Q: What chemical problem does this site on Kosmotoga Mini-ribonuclease 3 pose for a 72-residue minibinder?

Target: MSRLLTVDYDVDEFSTDTLSYIGDAVYELFFRLRTLKEAKRRTGYQHELLTKLVNARGQSRALEFIDKLLTIEDRRVINRGYNSKGAKKRGNDIDYRRATALEALIGYLYVKGDFAHLEEILSKVMASVSTR

Starting binder: SSEELEALADNREALYQFVLEVAIQKVIEADRSGDEDDDRVIRDARAFLRESLSLIDQGNPEGAVEVLEAYQ

Backbone model:
Amino acid sequence: MSRLLTVDYDVDEFSTDTLSYIGDAVYELFFRLRTLKEAKRRTGYQHELLTKLVNARGQSRALEFIDKLLTIEDRRVINRGYNSKGAKKRGNDIDYRRATALEALIGYLYVKGDFAHLEEILSKVMASVSTR
Amino acid sequence: SSEELEALADNREALYQFVLEVAIQKVIEADRSGDEDDDRVIRDARAFLRESLSLIDQGNPEGAVEVLEAYQ
Repeated sequence: MSRLLTVDYDVDEFSTDTLSYIGDAVYELFFRLRTLKEAKRRTGYQHELLTKLVNARGQSRALEFIDKLLTIEDRRVINRGYNSKGAKKRGNDIDYRRATALEALIGYLYVKGDFAHLEEILSKVMASVSTR
Repeated sequence: SSEELEALADNREALYQFVLEVAIQKVIEADRSGDEDDDRVIRDARAFLRESLSLIDQGNPEGAVEVLEAYQ
């Protein structure tokens, strides 16, 4: 996580689609690194866990699970993501739009450099899946 | 460089982080410049990440390095 911190970016200059892309990528990386350290059956276990975490249904449910961690600014970014052009490219698919909104938040926190809050959110998401 | 890429092939965590950083940097640069087709850059970055991460997941870091070299 910290290795990606060496660049100065003005978050307000990025489109929501760019933030959602960054968030998607950071999301997948975080869980790959966590499952690598907890290796049981590397390929099968990692694939199954990642499928649950990265699909739109799973990300949409994760957004509900982290609700109490969200700041006012987090909610503003989530609303931007939910209402973005990218979120609506599959029409009014609520799970897809919510997943896109979560990704926008993750991308925002990454580019902003708020890694403590970012890790807090991502760890909670992982805990929600691992307890199943 | 080839030597840096060989060292990365021996460290899965570092290789995961490096391929992510490359993809994110290309997308950020395209967004900030405004000179490129952002949709195309994002699609290329998604394809790159999907292929490289899958190769690393499968224990083929050398294959991922080849994909990375072609992407850069």

A: The binder has to cover a largely hydrophobic surface of helices and loops while accommodating its polar and charged groups. All structures and outcomes here are computed predictions, with no laboratory measurement behind them. Each variant makes changes to the template, meaning the best binder so far.

Q: Does changing arginine 12 to glutamate, tyrosine 16 to valine, alanine 23 to methionine and isoleucine 24 to methionine weaken the interaction?

A: Yes, it is predicted to weaken. In binder helix 2, Tyr16 lies against target Leu29, Arg32 and Leu33, while valine reaches only Leu29. That lost coverage may outweigh Glu12's new salt bridge to target Arg32, though no change is isolated.

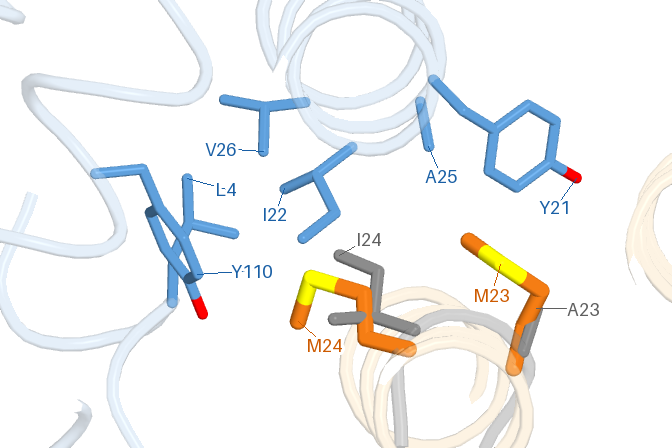
Isoleucine 24 to methionine and alanine 23 to methionine, with old side chains gray, new ones orange, and target residues including Ile22, Ala25 and Tyr110 blue. Here and below, any dashes link polar atoms that lie close in one sampled model; the text follows the consensus of the predictions, so the two can differ.

Q: Does glutamate 13 to tyrosine with isoleucine 28 to glutamate leave binding intact?

A: No, it impairs predicted binding. Binder position 13 still touches target Leu33. Glu28 gains a salt bridge to target Arg3, but burying its charge among target Tyr9, Phe14 and Ile22 is probably costly.

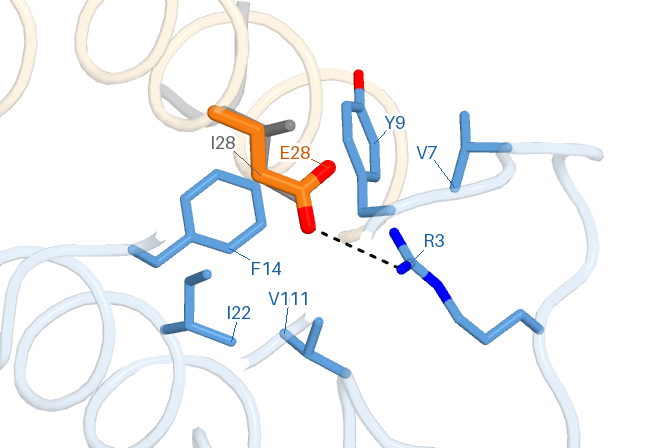
Isoleucine 28 to glutamate, with target Arg3, Tyr9, Phe14 and Ile22.

Q: Would ordering glutamate 21 to alanine with aspartate 57 to glycine give me a better binder?

A: No, a worse one is expected. Binder position 21 loses target Leu4, and position 57 in helix 3 loses its salt bridge to target Arg32. Glycine may also destabilise that helix.

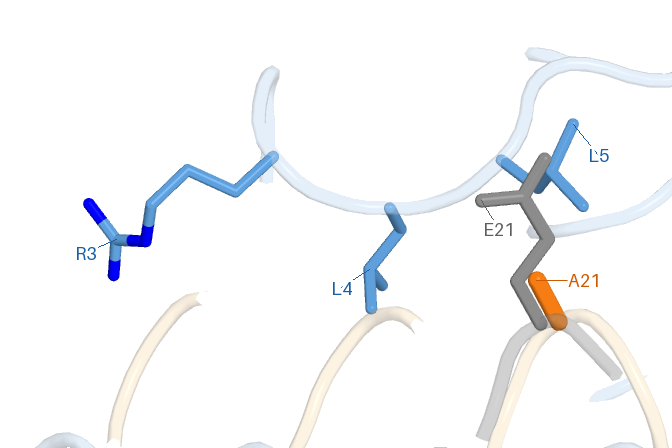
Glutamate 21 to alanine, with target Arg3, Leu4 and Leu5.

Q: Summarise the consequence of arginine 12 to leucine, tyrosine 16 to arginine, glutamine 17 to tyrosine and phenylalanine 18 to tyrosine.

A: Essentially unaltered predicted binding, so the template stays. Binder positions 12 and 16 let go of target Leu36 and Arg32 respectively. The new tyrosines may compensate, Tyr17 against target Met1, Leu29 and Leu33, and Tyr18 against target Leu4.

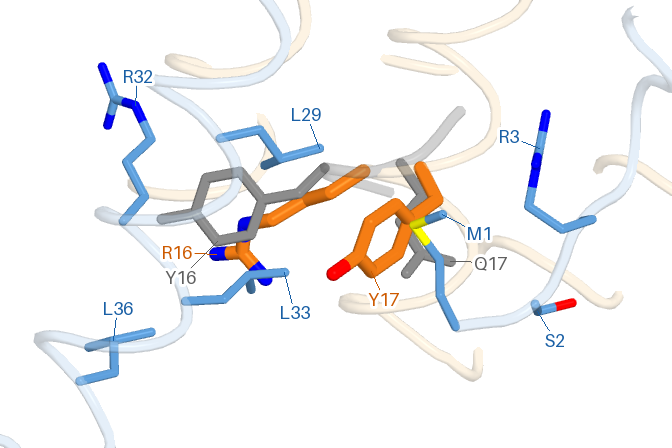
Tyrosine 16 to arginine and glutamine 17 to tyrosine, with target Leu29, Arg32 and Leu33.

Q: Rate glutamate 21 to phenylalanine with arginine 32 to lysine.

A: Harmful, by prediction. Binder position 21 shifts from target Leu4 to Leu5. The binder's Lys32 still meets target Tyr9 and Phe14 but lacks arginine's salt bridge to target Glu13, perhaps through shorter reach.

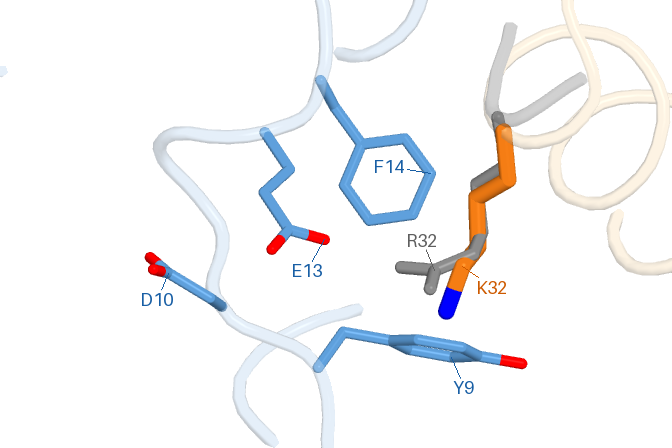
Arginine 32 to lysine, with target Tyr9, Glu13 and Phe14.

Q: Give a verdict on arginine 32 to lysine, arginine 46 to lysine, leucine 53 to phenylalanine and aspartate 57 to alanine: tighter, looser or the same?

A: About the same, as modelled. Salt bridges to target Glu13, Asp24 and Arg32 disappear, while the binder's Phe53 spreads across target Glu28, Leu29 and Arg32. Either the ring compensates or those bridges contribute little.

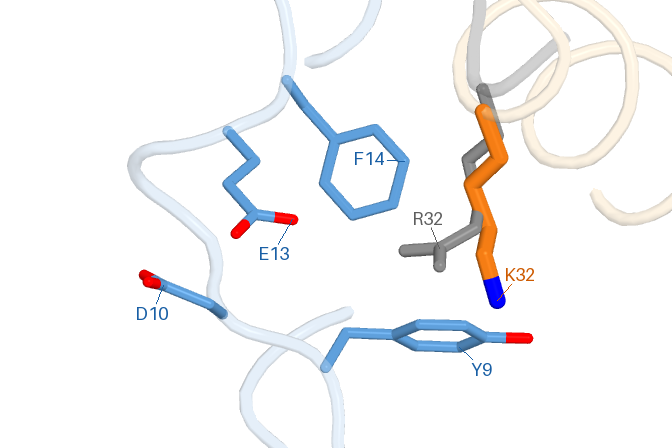
Arginine 32 to lysine, with target Tyr9, Asp10, Glu13 and Phe14.

Q: Do serine 1 to glycine, arginine 12 to proline, glutamine 17 to tyrosine and valine 22 to alanine weaken the interaction?

A: No, the computed interaction is essentially unaffected, and none is kept. Binder positions 1 and 22 make no lasting target contact. Tyr17 settles onto target Leu29 and Leu33, possibly offsetting losses such as position 12's contact with target Leu36.

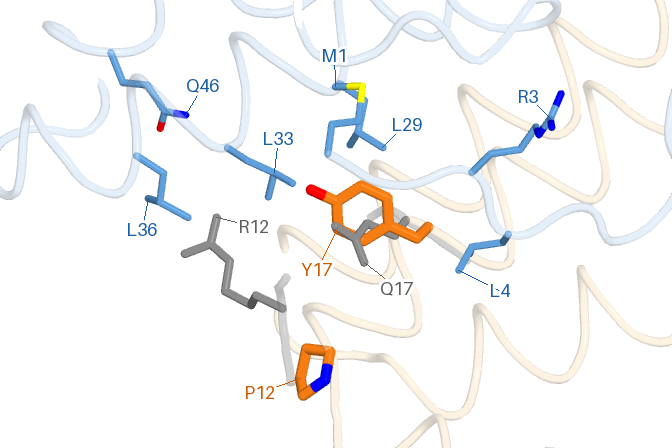
Glutamine 17 to tyrosine and arginine 12 to proline, with target Leu29, Leu33 and Leu36.

Q: Does aspartate 31 to asparagine with alanine 45 to isoleucine leave binding intact?

A: No, predicted binding suffers. Asp31 in binder helix 2 hydrogen-bonds to target Ser15 and Thr18, including the Ser15 backbone. Asparagine bonds to the target's Glu13 backbone instead, suggesting that the original network needs a carboxylate. Binder position 45 also loses target Tyr21.

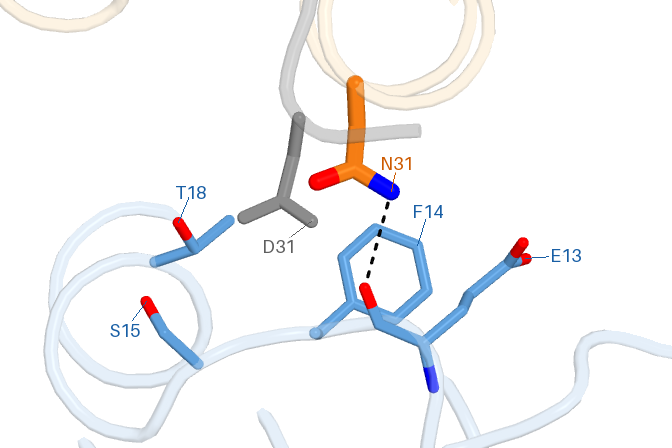
Aspartate 31 to asparagine, with target Glu13, Ser15 and Thr18.

Q: Would ordering tyrosine 16 to arginine, glutamate 21 to asparagine, leucine 53 to asparagine and alanine 70 to arginine give me a better binder?

A: No, a worse one is predicted. The binder's Arg16 sits near target Arg32, where like charges may repel, and Asn53 loses leucine's contact with that same arginine. Asn21 adds a hydrogen bond to target Tyr110, while binder position 70 stays off the interface.

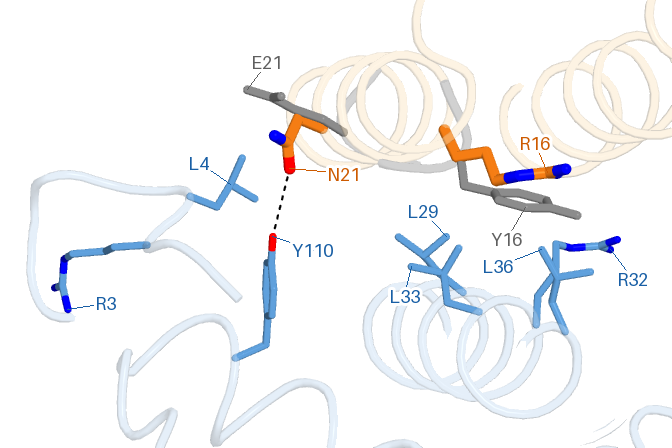
Tyrosine 16 to arginine and glutamate 21 to asparagine, with target Leu4, Arg32 and Tyr110.

Q: Summarise what leucine 20 to serine with aspartate 57 to leucine does.

A: Reduced binding is expected. The binder's Leu20 covers target Leu4, Ala25 and Leu29, whereas small, polar serine retains only Leu29, probably leaving this greasy patch underfilled. Binder position 57 trades its salt bridge for contact with target Leu36.

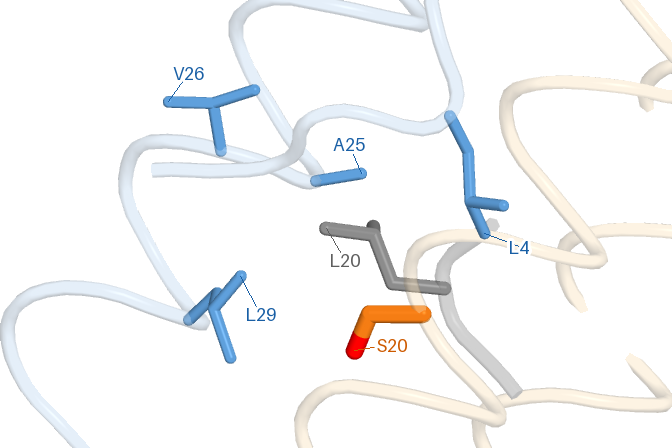
Leucine 20 to serine, with target Leu4, Ala25 and Leu29.

Q: Rate glutamate 13 to tyrosine, leucine 20 to isoleucine, aspartate 31 to valine and aspartate 57 to asparagine.

A: Most likely harmful to predicted binding. Val31 still touches target Phe14, but its side chain cannot hydrogen-bond to target Ser15 or Thr18. Ile20 loses target Leu4 and Asn57 loses target Arg32, so the blame may be shared.

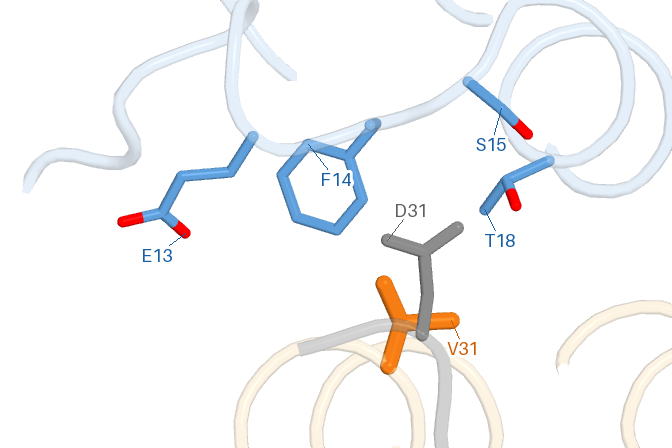
Aspartate 31 to valine, with target Phe14, Ser15 and Thr18.

Q: What is the verdict on tyrosine 16 to glutamate, alanine 23 to valine, alanine 45 to methionine and arginine 46 to lysine?

A: Far looser, as modelled. Glu16 retains only target Leu33, and its charge probably suits that leucine patch poorly. In binder helix 3, Met45 and Lys46 give up close contact with target Tyr21, and the salt bridge to target Asp24 goes.

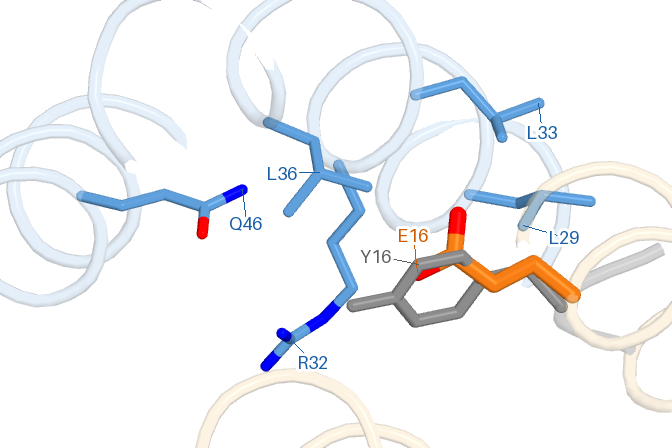
Tyrosine 16 to glutamate, with target Leu29, Arg32 and Leu33.

Q: Do glutamate 13 to lysine, tyrosine 16 to tryptophan, glutamate 21 to tyrosine and aspartate 57 to tyrosine weaken the interaction?

A: Yes, the predicted weakening is large. In the template these positions meet target Leu4, Leu29, Arg32 and Leu33. The variant cannot be placed reliably on the target, so contacts cannot explain the result.

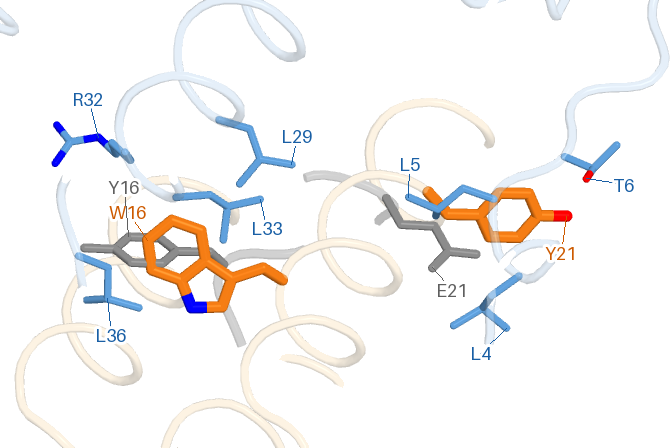
Tyrosine 16 to tryptophan and glutamate 21 to tyrosine, with target Leu4, Leu29 and Leu33.

Q: Do arginine 12 to proline, phenylalanine 18 to tyrosine, aspartate 38 to leucine and leucine 53 to aspartate leave binding intact?

A: Yes, and predicted binding improves, making this the new template. The changed residues' contacts do not explain why: Pro12 loses target Leu36, Tyr18 has no consistent partner, Leu38 only grazes target Ser15 and Thr18, and Asp53 merely brushes target Arg32. Elsewhere, binder Leu20 gains target Val26 and binder Val27 gains target Thr18, hinting at a subtle reseating.

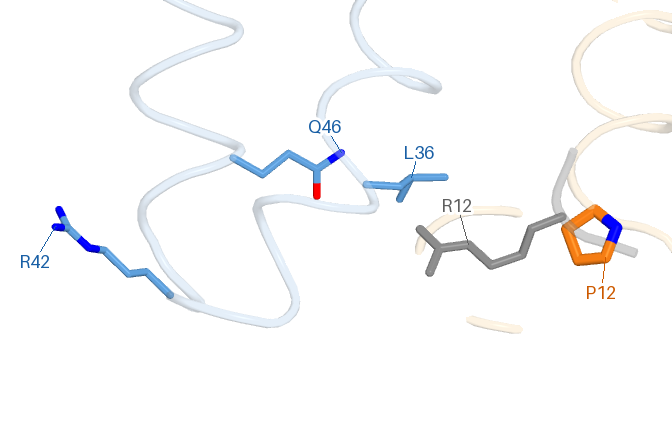
Arginine 12 to proline, with target Leu36, Arg42 and Gln46.

Q: Would ordering glutamine 17 to tyrosine with isoleucine 28 to leucine give me a better binder than I have now?

A: Yes, a better one is predicted, and both changes join the template. Gln17 only skims target Leu29, whereas tyrosine rests on it and Leu33. Leu28 keeps target Tyr9, Phe14 and Ile22 and adds Val111. Fuller hydrophobic coverage is a plausible reason, though neither change is tested alone.

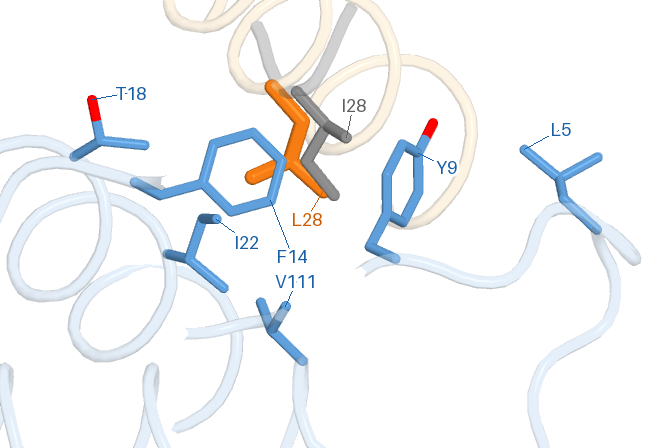
Isoleucine 28 to leucine, with target Tyr9, Phe14, Ile22 and Val111.

Q: Summarise the consequence of tyrosine 16 to threonine, glutamate 21 to methionine, glutamate 29 to leucine and serine 54 to asparagine.

A: Greatly reduced predicted binding. The template's Tyr16 spans target Leu29, Arg32, Leu33 and Leu36, but threonine keeps only Leu29. Met21 gives up glutamate's close fit against target Arg3, Leu4 and Leu5 and its hydrogen bond to target Tyr110. These losses probably dominate, since binder positions 29 and 54 hardly engage the target.

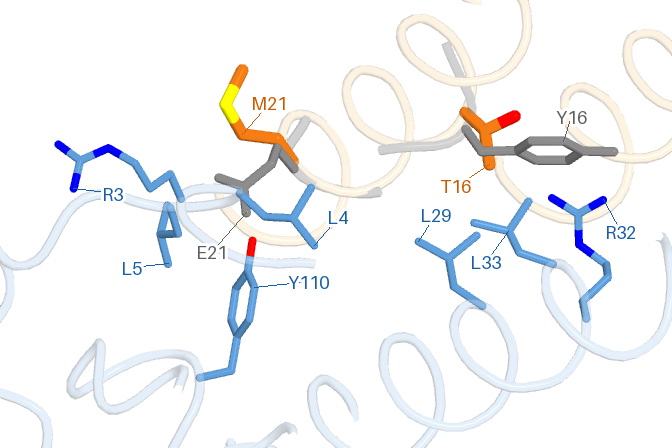
Glutamate 21 to methionine and tyrosine 16 to threonine, with target Leu4, Leu29 and Tyr110.

Q: Rate asparagine 11 to aspartate with alanine 47 to serine.

A: Neutral, by prediction, so the template stays. These binder positions, in a loop and helix 3 respectively, have no persistent target contact before or after.

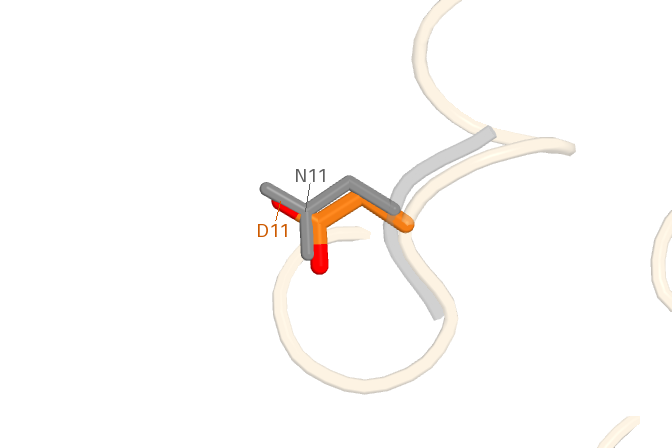
Asparagine 11 to aspartate, with no target residue near enough to draw.

Q: Which design is best overall?

A: The template carrying Pro12, Tyr17, Tyr18, Leu28, Leu38 and Asp53. It is predicted to bind far better than the start, with a confidently modelled interface.

Its sequence: SSEELEALADNPEALYYYVLEVAIQKVLEADRSGDEDLDRVIRDARAFLRESDSLIDQGNPEGAVEVLEAYQ

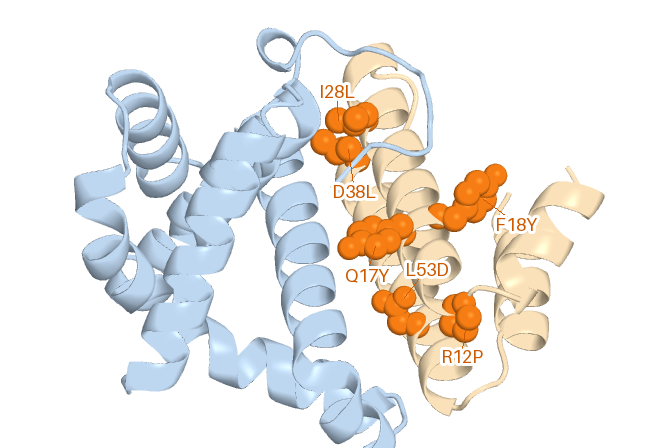
The final complex, with the target pale blue, the binder pale orange and side chains that differ from the start as orange spheres.

Q: What does this target want from a binder?

A: The predictions favor broad hydrophobic coverage from binder helix 2: tyrosines at 16 and 17 over target Leu29 and Leu33, aliphatic side chains at 20 and 24, and leucine at 28 beside target Phe14 and Val111. They also favor well-placed carboxylates, with binder Asp31 bonding to target Ser15 and Thr18, and binder Glu21 to target Tyr110.

In binder helix 3, Ile42, Ala45 and Arg46 cover target Tyr21, while Asp53 and Asp57 pair with target Arg32 in the final design, although salt bridges appear partly replaceable.

The predictions argue against small or acidic residues at binder position 16, serine at 20, glutamate at 28, extra bulk at 45, and replacing Glu21 or Asp31. Every variant combines changes, so each of these preferences remains an inference.